# Antibody Fv variants against a MmcQ/YjbR family DNA-binding protein

The binder covered a patch of strands and loops on a MmcQ/YjbR family DNA-binding protein from an Actinomycetota bacterium, a surface that mixed charged and aromatic side chains. All structures were computed, and every effect on binding is a prediction drawn from them.

Target: MVSWSEVEGIIATFRTCVPVAGDRREWCVNKKAIAWDRPLSQRDLKALGDQAPRGEVMAVHLPDVMIRDAWVQTVPGPCFVSPHFANYPAVLVDLEKADLQLVTELLNESYEYLLTR

Starting Fv: VH: EVQLVQSGAEVKKPGASVKVSCEASGYTFTSHFLNWVRQATGQGPEWMGWMHPKSGNTGYAQKFQGRVTLTGDTSISTAYMELSSLRSEDTAVYYCARDPGFRPDDDEEPEDLWGRGTLVTVSS VL: DIVMTQSPSILSASVGDRVTITCRASQTVWDVLAWYQQKPAEAPKLLIYKADNLQSGVPSRFSGSGSGTEFTLTISSLQPDDFGIYYCQQHFDSPENFGQGTKVEIK

Co-folded model of the target and the binder:
């Protein structure tokens, strides 16, 4: 289980990463979102069925869909995708199932990618 | 209440520089990206770059790289666009606009906020 | 750079007509596209955000559709107040370019 405070702690180590104003948590590197609070919609819940996470969900921007799919295949519990999200280069993270090492690795990969863009 | 107030019109000679100000009020200046956009008479808008007031980070369209500088002063909630080595082709209305903050897979309605524009005329 | 191309450049129509403006991106911008209306001597005004979402306060005769590289703005029944120039802008990647514009004139 990873809290939003722990996510914020990791992001604070990223020198160019800034929070963005809004109703939900969002952080950007060079105007591109690295991570954001992404609650599941009713459409997502219907598609995922009984396996849908009930807790907090974070989206993390990744370099491409292939890399996103590799994360989902390697860490299928905490990392997932919904049909509406399938074509975006981002992974959904069930923060209840995630651990701090996983979240740190995901955010570092996203940050390294976004720094070079 | 929420607004971006820009400095007044400028007349410049070729080779000079211009600095346009954009004062924010009614919202938290440091929490939003700002875009700068210019528009020559009879033409479409042209995106120049972005600036984040808290970090001071910027990104510029390649066309303006080396001539434009975007800055901010958080103590007075004011952003600045400076354009150097002016030419007659730089004659345009210059706008500051708050970035709408669009994300993939997020349909939250943005706040549409633009300054009224600053006419910069470059003539010999 | 992602190039945004609008068509037509000028559109003449009568009050009550259905009009359609198209915008094509040279690369995918997903759905991160906005439509603006501009009146003389004013800043652009946001009509449609994220390709197909109507901004609050904009009349329901305006609608947007499309994703990826092809987008449309439709005015279902043109009104006298709808004169002006319409622009698309992509917000996906820098530079966040606009289309060249479509001028809507009353016939």
């Amino acid at each position: 289980m990873v809290s939003w405070s722990e996510v914020e702690g990791i992001i604070a180590t990223f020198r160019t990463c800034v929070p963005v104003a809004g109703d939900r948590r969002e952080w950007c590197v060079n105007k591109k979102a690295i991570a954001w609070d992404r609650p599941l919609s009713q459409r997502d819940l219907k598609a995922l069925g009984d396996q849908a996470p009930r807790g907090e969900v974070m989206a993390v921007h990744l370099p491409d869909v292939m890399i996103r799919d590799a994360w989902v295949q390697t860490v299928p519990g905490p990392c997932f995708v919904s049909p509406h999200f399938a074509n975006y280069p981002a992974v959904l993270v069930d923060l209840e199932k995630a651990d701090l090492q996983l979240v740190t690795e995901l955010l570092n990969e996203s940050y390294e990618y976004l720094l070079t863009r | 209440e929420v607004q971006l107030v820009q400095s007044g019109a400028e007349v410049k000679k070729p080779g000079a520089s211009v600095k346009v100000s954009c004062e924010a009020s009614g919202y938290t200046f440091t929490s939003h990206f700002l875009n700068w956009v210019r528009q020559a008479t009879g033409q479409g808008p042209e995106w120049m770059g972005w600036m984040h007031p808290k970090s001071g980070n910027t990104g510029y369209a390649q066309k303006f790289q080396g001539r434009v500088t975007l800055t901010g002063d958080t103590s007075i909630s004011t952003a600045y666009m400076e354009l150097s080595s002016l030419r007659s082709e730089d004659t345009a209305v210059y706008y500051c606009a708050r970035d709408p903050g669009f994300r993939p897979d997020d349909d939250e309605e943005p706040e549409d906020l633009w300054g009224r524009g600053t006419l910069v005329t470059v003539s010999s | 750079d992602i190039v945004m191309t609008q068509s037509p450049s000028i559109l003449s129509a009568s009050v009550g007509d259905r009009v359609t403006i198209t915008c094509r991106a040279s690369q995918t911008v997903w759905d991160v596209l906005a439509w603006y209306q501009q009146k003389p001597a004013e800043a652009p005004k946001l009509l449609i955000y994220k390709a197909d979402n109507l901004q609050s306060g904009v009349p329901s005769r305006f609608s947007g559709s499309g994703s990826g590289t092809e987008f449309t703005l439709t005015i279902s029944s043109l009104q006298p107040d709808d004169f002006g120039i319409y622009y698309c802008q992509q917000h996906f990647d820098s530079p966040e370019n606009f289309g060249q514009g479509t001028k809507v004139e009353i016939k």

HC and LC denote the binder's heavy and light chains, each numbered sequentially. Each mutant was built on and compared with the baseline, the best design up to that point.

## The CDR-H3 loop

HC E108D left the modelled interaction about as strong as before, and the baseline stood. The glutamate had sat near the like charge of target D23, while the shorter aspartate made no steady contact. Easing that repulsion may have mattered little, or been offset by the loss of a hydrogen bond from LC D31 to target Y88.

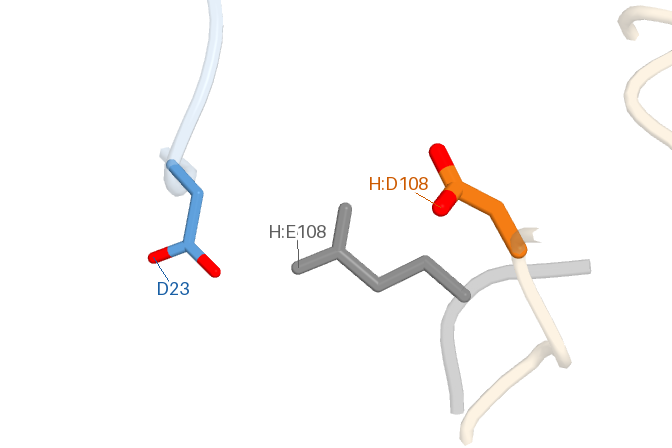
HC E108D beside target D23, with the old side chain in gray, the new one in orange and target residues in blue. Each close-up shows one of several predicted models, with close polar atoms joined by dashes; only those that persist from model to model count as bonds in the text.

With HC P104G, the modelled interaction became much stronger. Proline had packed on target Y88, whereas glycine hydrogen-bonded through its backbone to target R38 and H84. LC D31 also traded its bond to target Y88 for a backbone bond with N87. Removing the rigid ring probably let the loop settle differently, and this mutant became the baseline.

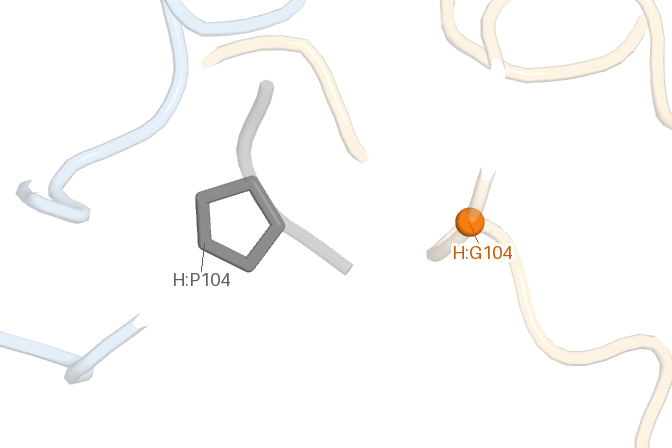
HC P104G, with the old binder laid onto the new pose.

HC D105G was expected to be a stronger binder and was carried forward. In the new pose the aspartate had only grazed target R38, P39, S41 and H84, while glycine made a backbone hydrogen bond to R38. Flexibility apparently served better here than a poorly engaged charge.

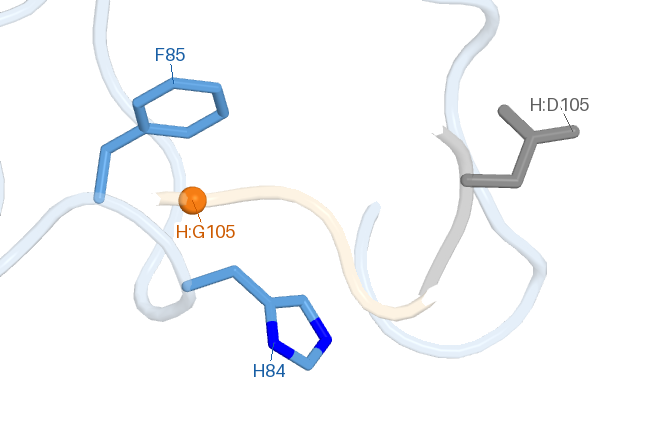
HC D105G near target H84 and F85, with the old binder laid onto the new pose.

## Around target K31 and K32

The pair HC W50D/LC E96Y made the modelled interaction much weaker and was dropped. HC W50 in CDR-H2 had packed on target N30 and K31, and LC E96 in CDR-L3 had formed a salt bridge with K31. The mutant had no reliable pose, so the loss could not be divided between the swaps.

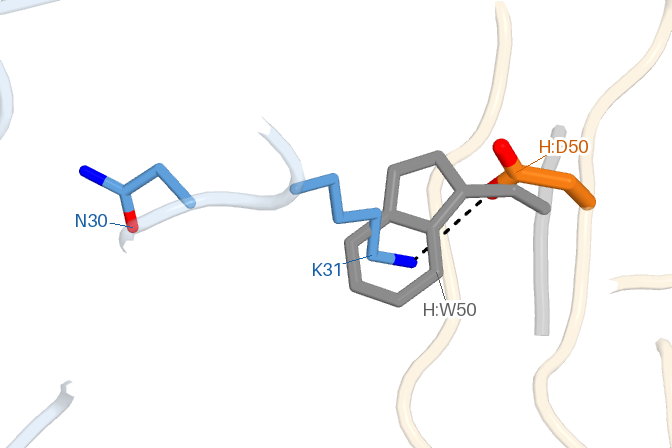
HC W50D with target N30 and K31.

HC W50D/D99T/D107Y with LC W30T was expected to be a much weaker binder and was discarded. Besides HC W50, it replaced a salt bridge to target K31 (HC D99), packing on target S41 and H84 (HC D107), and a CDR-L1 ring lying against target D64, V65 and N87 to P89 (LC W30). It could not be placed with confidence, and no single swap could be blamed.

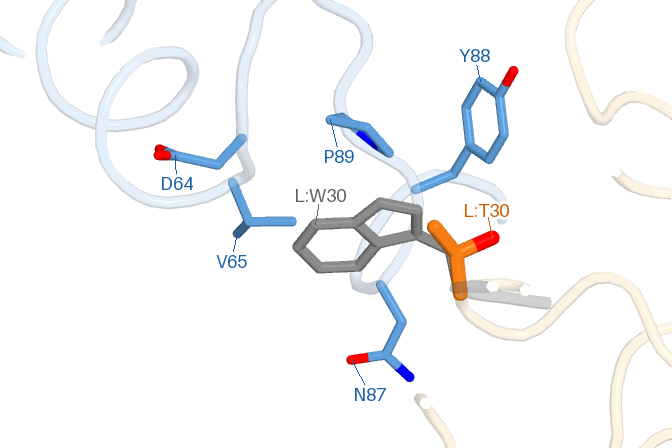
LC W30T with target D64, V65, N87, Y88 and P89.

HC D99G, at the base of CDR-H3, weakened the modelled interaction and was not kept. Glycine gave up the aspartate's packing and salt bridge with target K31. HC F102 gained packing on target C28, K31 and K32, but this apparently did not compensate.

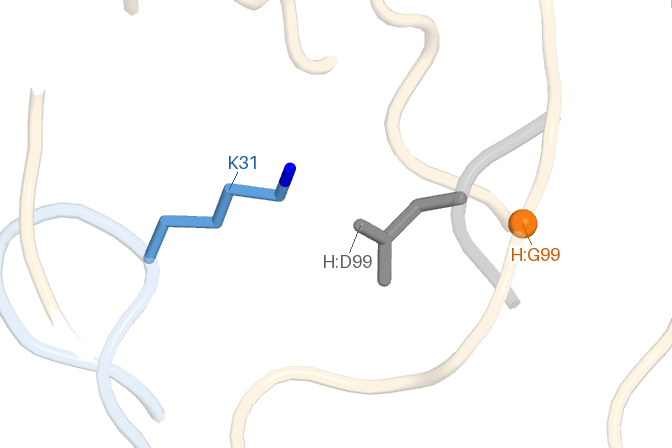
HC D99G with target K31.

Combining HC S31D/D99T/F102S with LC F92M strengthened the modelled interaction and set a new baseline. HC F102 had made no steady contact, but serine packed on target K32 and hydrogen-bonded to the backbone of A33, while its own backbone bonded to Y88. In CDR-L3, LC M92 packed on target P89, replacing the phenylalanine's contacts with H61, Y88 and K32. HC D31 in CDR-H1 packed on target A21 as serine had. HC T99 lost the salt bridge to target K31, so that bridge was dispensable in this combination. The small polar residue at HC 102 was a plausible contributor, but no swap was isolated.

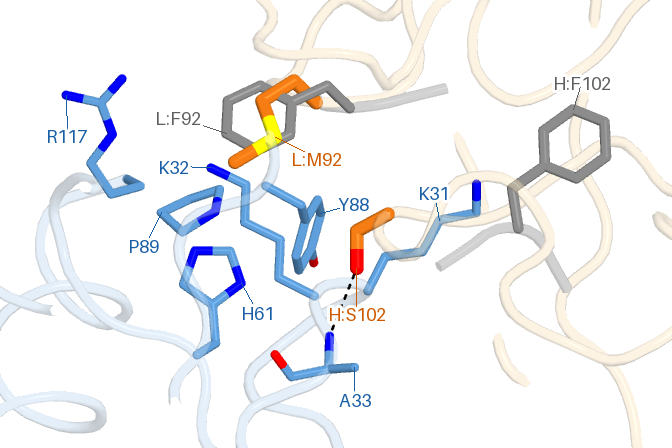
LC F92M and HC F102S with target K31, K32, A33, H61, Y88, P89 and R117.

The modelled interaction grew weaker with HC P100N, which was set aside. This CDR-H3 proline had only brushed target K31, and asparagine found no steady partner. Although HC T99 gained a hydrogen bond to K31, HC S102 lost its contacts with target K32, A33 and Y88. The proline probably held the loop in shape.

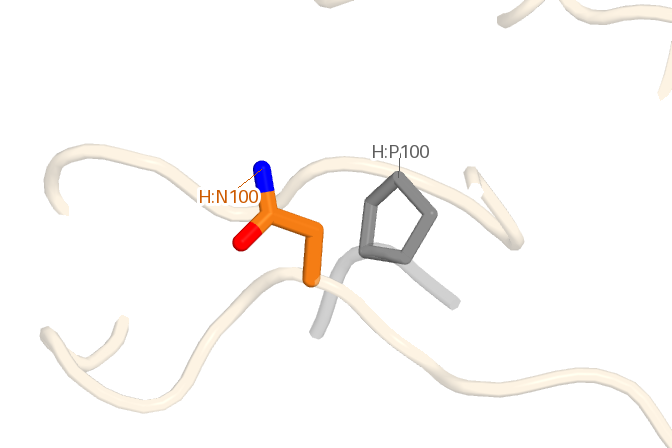
The HC P100N swap in close-up.

## The aromatic contacts and their neighbours

HC F33W, in CDR-H1, was expected to be a weaker binder and was dropped. Both rings packed on target V20, C28 and K31, so the contacts did not explain the difference. The larger ring may have fitted less well.

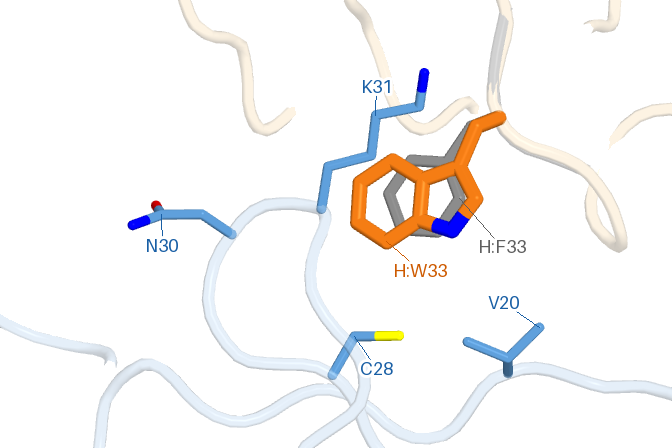
HC F33W with target V20, C28, N30 and K31.

LC W30Y made no clear difference to the modelled interaction, leaving the baseline in place. Tryptophan had packed on target D64, V65 and P89, and tyrosine covered V65, N87, Y88 and P89. LC D31 and S67 lost their contacts with target N87, perhaps cancelling any gain.

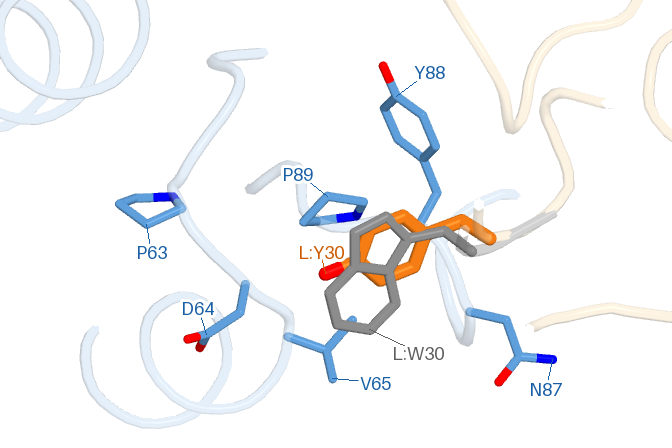
LC W30Y with target P63, D64, V65, N87, Y88 and P89.

A much weaker modelled interaction followed HC F33P, and the swap was discarded. Where phenylalanine had covered target V20, C28 and K31, proline scarcely reached K31. HC S102 also lost its hold on target K32 and A33, suggesting that the ring supported neighbouring contacts as well as its own.

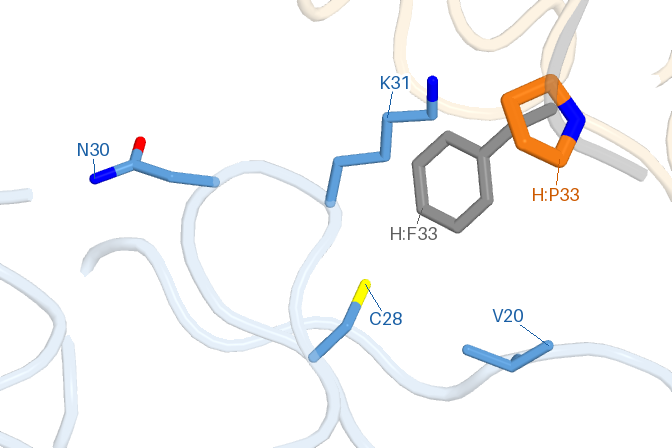
HC F33P with target V20, C28, N30 and K31.

HC R103Y, in CDR-H3, was expected to be a far weaker binder and was not kept. Tyrosine still packed on target E26 and A33 but lost the arginine's salt bridge with E26 and its packing on W36. LC D31 also lost its backbone bond with target N87. The site appeared to need a long, positive side chain, able to pair with the acid while lying against the tryptophan.

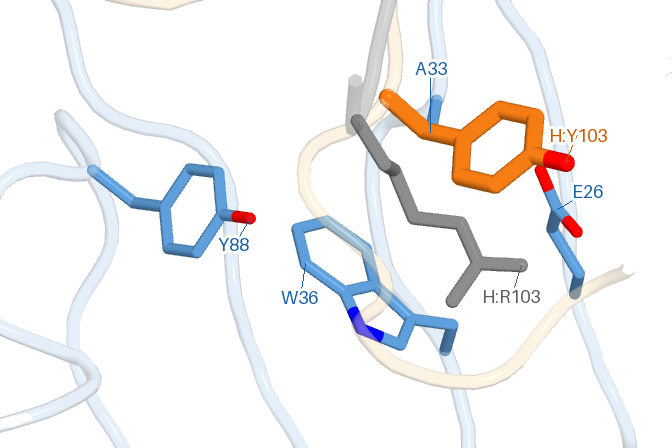
HC R103Y with target E26, A33, W36 and Y88.

For LC W30Y/S94N, the modelled interaction was stronger, and the pair entered the baseline. The tyrosine packed on target Y88 and P89. In CDR-L3, serine had hardly touched target K32, whereas the longer asparagine hydrogen-bonded to it and to the backbones of N30 and R117. Target K32 also gained a backbone bond from LC H91 and a salt bridge from LC E96. Since W30Y alone had been neutral, S94N probably drove the gain, though it was never tested alone.

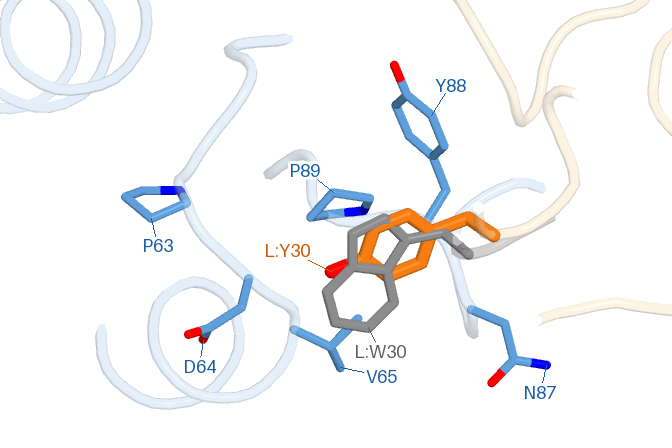
LC W30Y with target P63, D64, V65, N87, Y88 and P89.

## The central strands and their flanks

HC F33R/S102R greatly weakened the modelled interaction and was dropped. It replaced the ring on target C28 and K31 and the serine bonded to target A33 and Y88, and no dependable pose emerged. Bulky positive side chains near target K31 and K32 could cause both crowding and repulsion, but their effects were not separated.

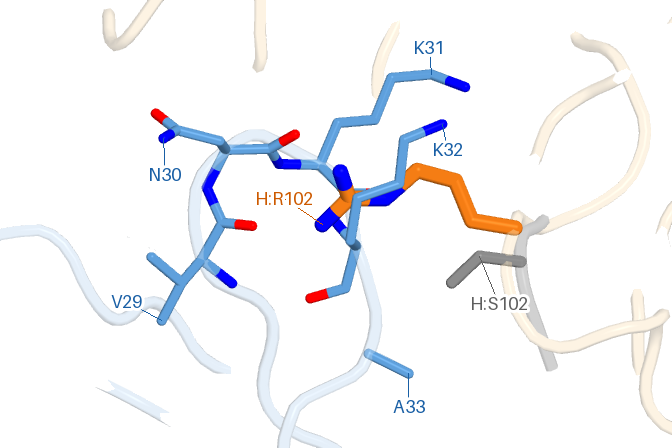
HC S102R near target V29 to A33, with the mutant laid onto the earlier design's pose.

HC S55I/R103M/G105S with LC D93Q was expected to be a much weaker binder, so the baseline held. HC I55 in CDR-H2 packed on target V18, which serine had only grazed, and HC S105 made no steady contact. HC M103 kept packing on target A33 and W36 but lost the salt bridge with E26, while LC Q93 in CDR-L3 lost the bridge to target R117. HC G104 also lost a backbone bond to target Y88. The missing charge pairs were a likely cause, consistent with R103Y, though neither was isolated here.

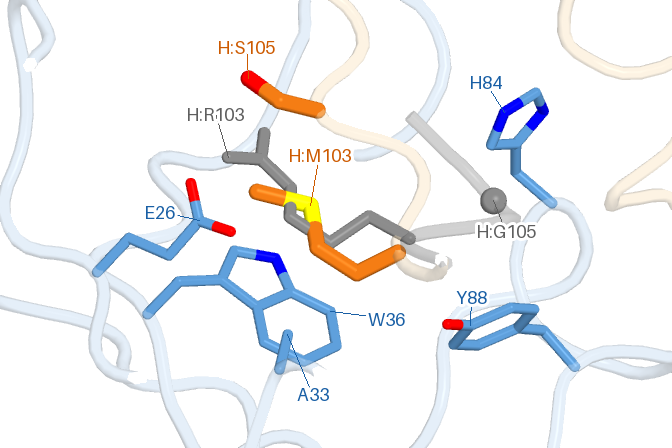
HC R103M/G105S with target E26, A33, W36, H84 and Y88.

With HC W50E, the modelled interaction was far weaker, and the swap was discarded. Glutamate hydrogen-bonded to the backbone of target K31 but gave up the packing on N30 and K31. Bonds from HC G104, LC H91 and LC N94 to target Y88, K32 and N30, respectively, also vanished. As the W50D mutants had suggested, an acid seemed a poor substitute for the broad ring, even beside a lysine.

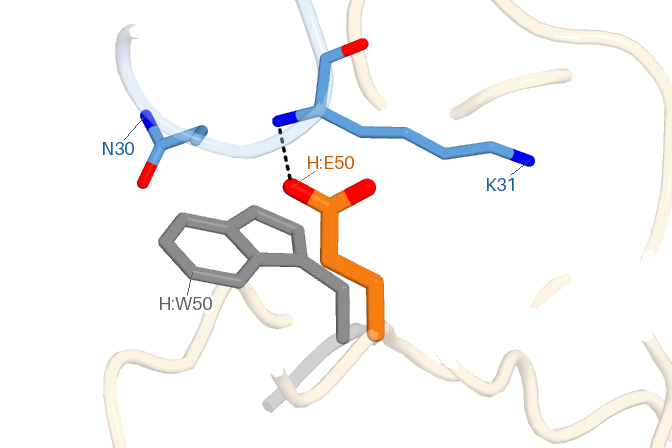
HC W50E with target N30 and K31.

HC N35L, in CDR-H1, left the modelled interaction essentially unchanged and was not adopted. Leucine lost the asparagine's hydrogen bond to target K31 and made no steady contact, so that bond appeared to contribute little.

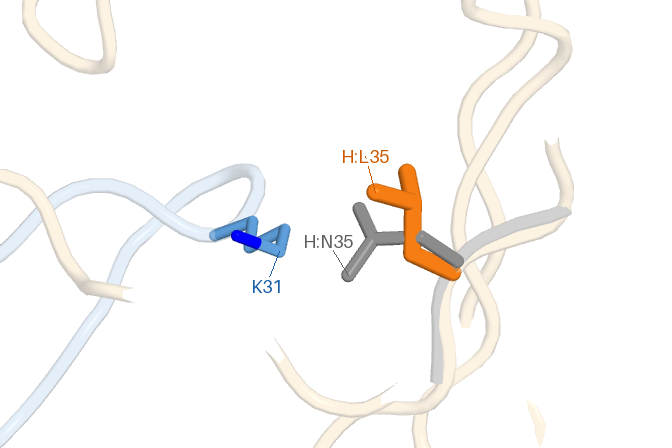
HC N35L with target K31.

## The resulting interface

The best design carried HC S31D/D99T/F102S/P104G/D105G and LC W30Y/F92M/S94N. It had a confidently modelled interface and was expected to be a much stronger binder than the starting Fv.

Final Fv: VH: EVQLVQSGAEVKKPGASVKVSCEASGYTFTDHFLNWVRQATGQGPEWMGWMHPKSGNTGYAQKFQGRVTLTGDTSISTAYMELSSLRSEDTAVYYCARTPGSRGGDDEEPEDLWGRGTLVTVSS VL: DIVMTQSPSILSASVGDRVTITCRASQTVYDVLAWYQQKPAEAPKLLIYKADNLQSGVPSRFSGSGSGTEFTLTISSLQPDDFGIYYCQQHMDNPENFGQGTKVEIK

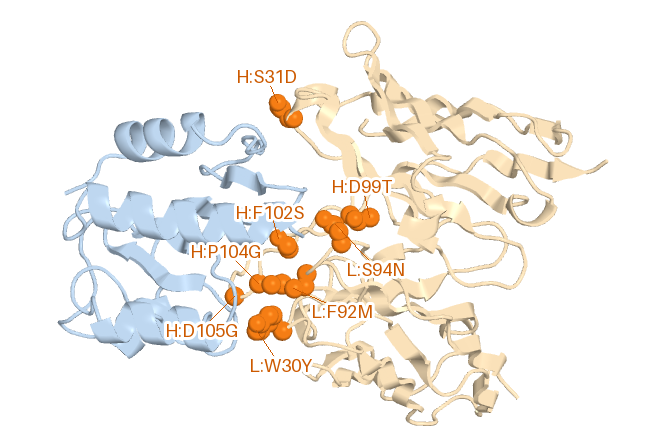
The final complex, with the target in pale blue, the binder in pale orange and side chains that differ from the start as orange spheres.

The predictions favored aromatic packing around target K31, from phenylalanine at HC 33 and tryptophan at HC 50, and an arginine at HC 103 against target E26 and W36. In CDR-H3, they favored proline at HC 100 and glycines at HC 104 and 105. With less direct support, they favored serine at HC 102 and asparagine at LC 94 as hydrogen-bond partners around target K32. The best model also kept LC E96 paired with target K31 and K32, LC D93 with R117, and HC D106 with R38. Either tryptophan or tyrosine served at LC 30, near target P89.

The predictions disfavored acids at HC 50, tryptophan or proline at HC 33, glycine at HC 99, loss of the positive charge at HC 103, and paired arginines beside the target's lysines.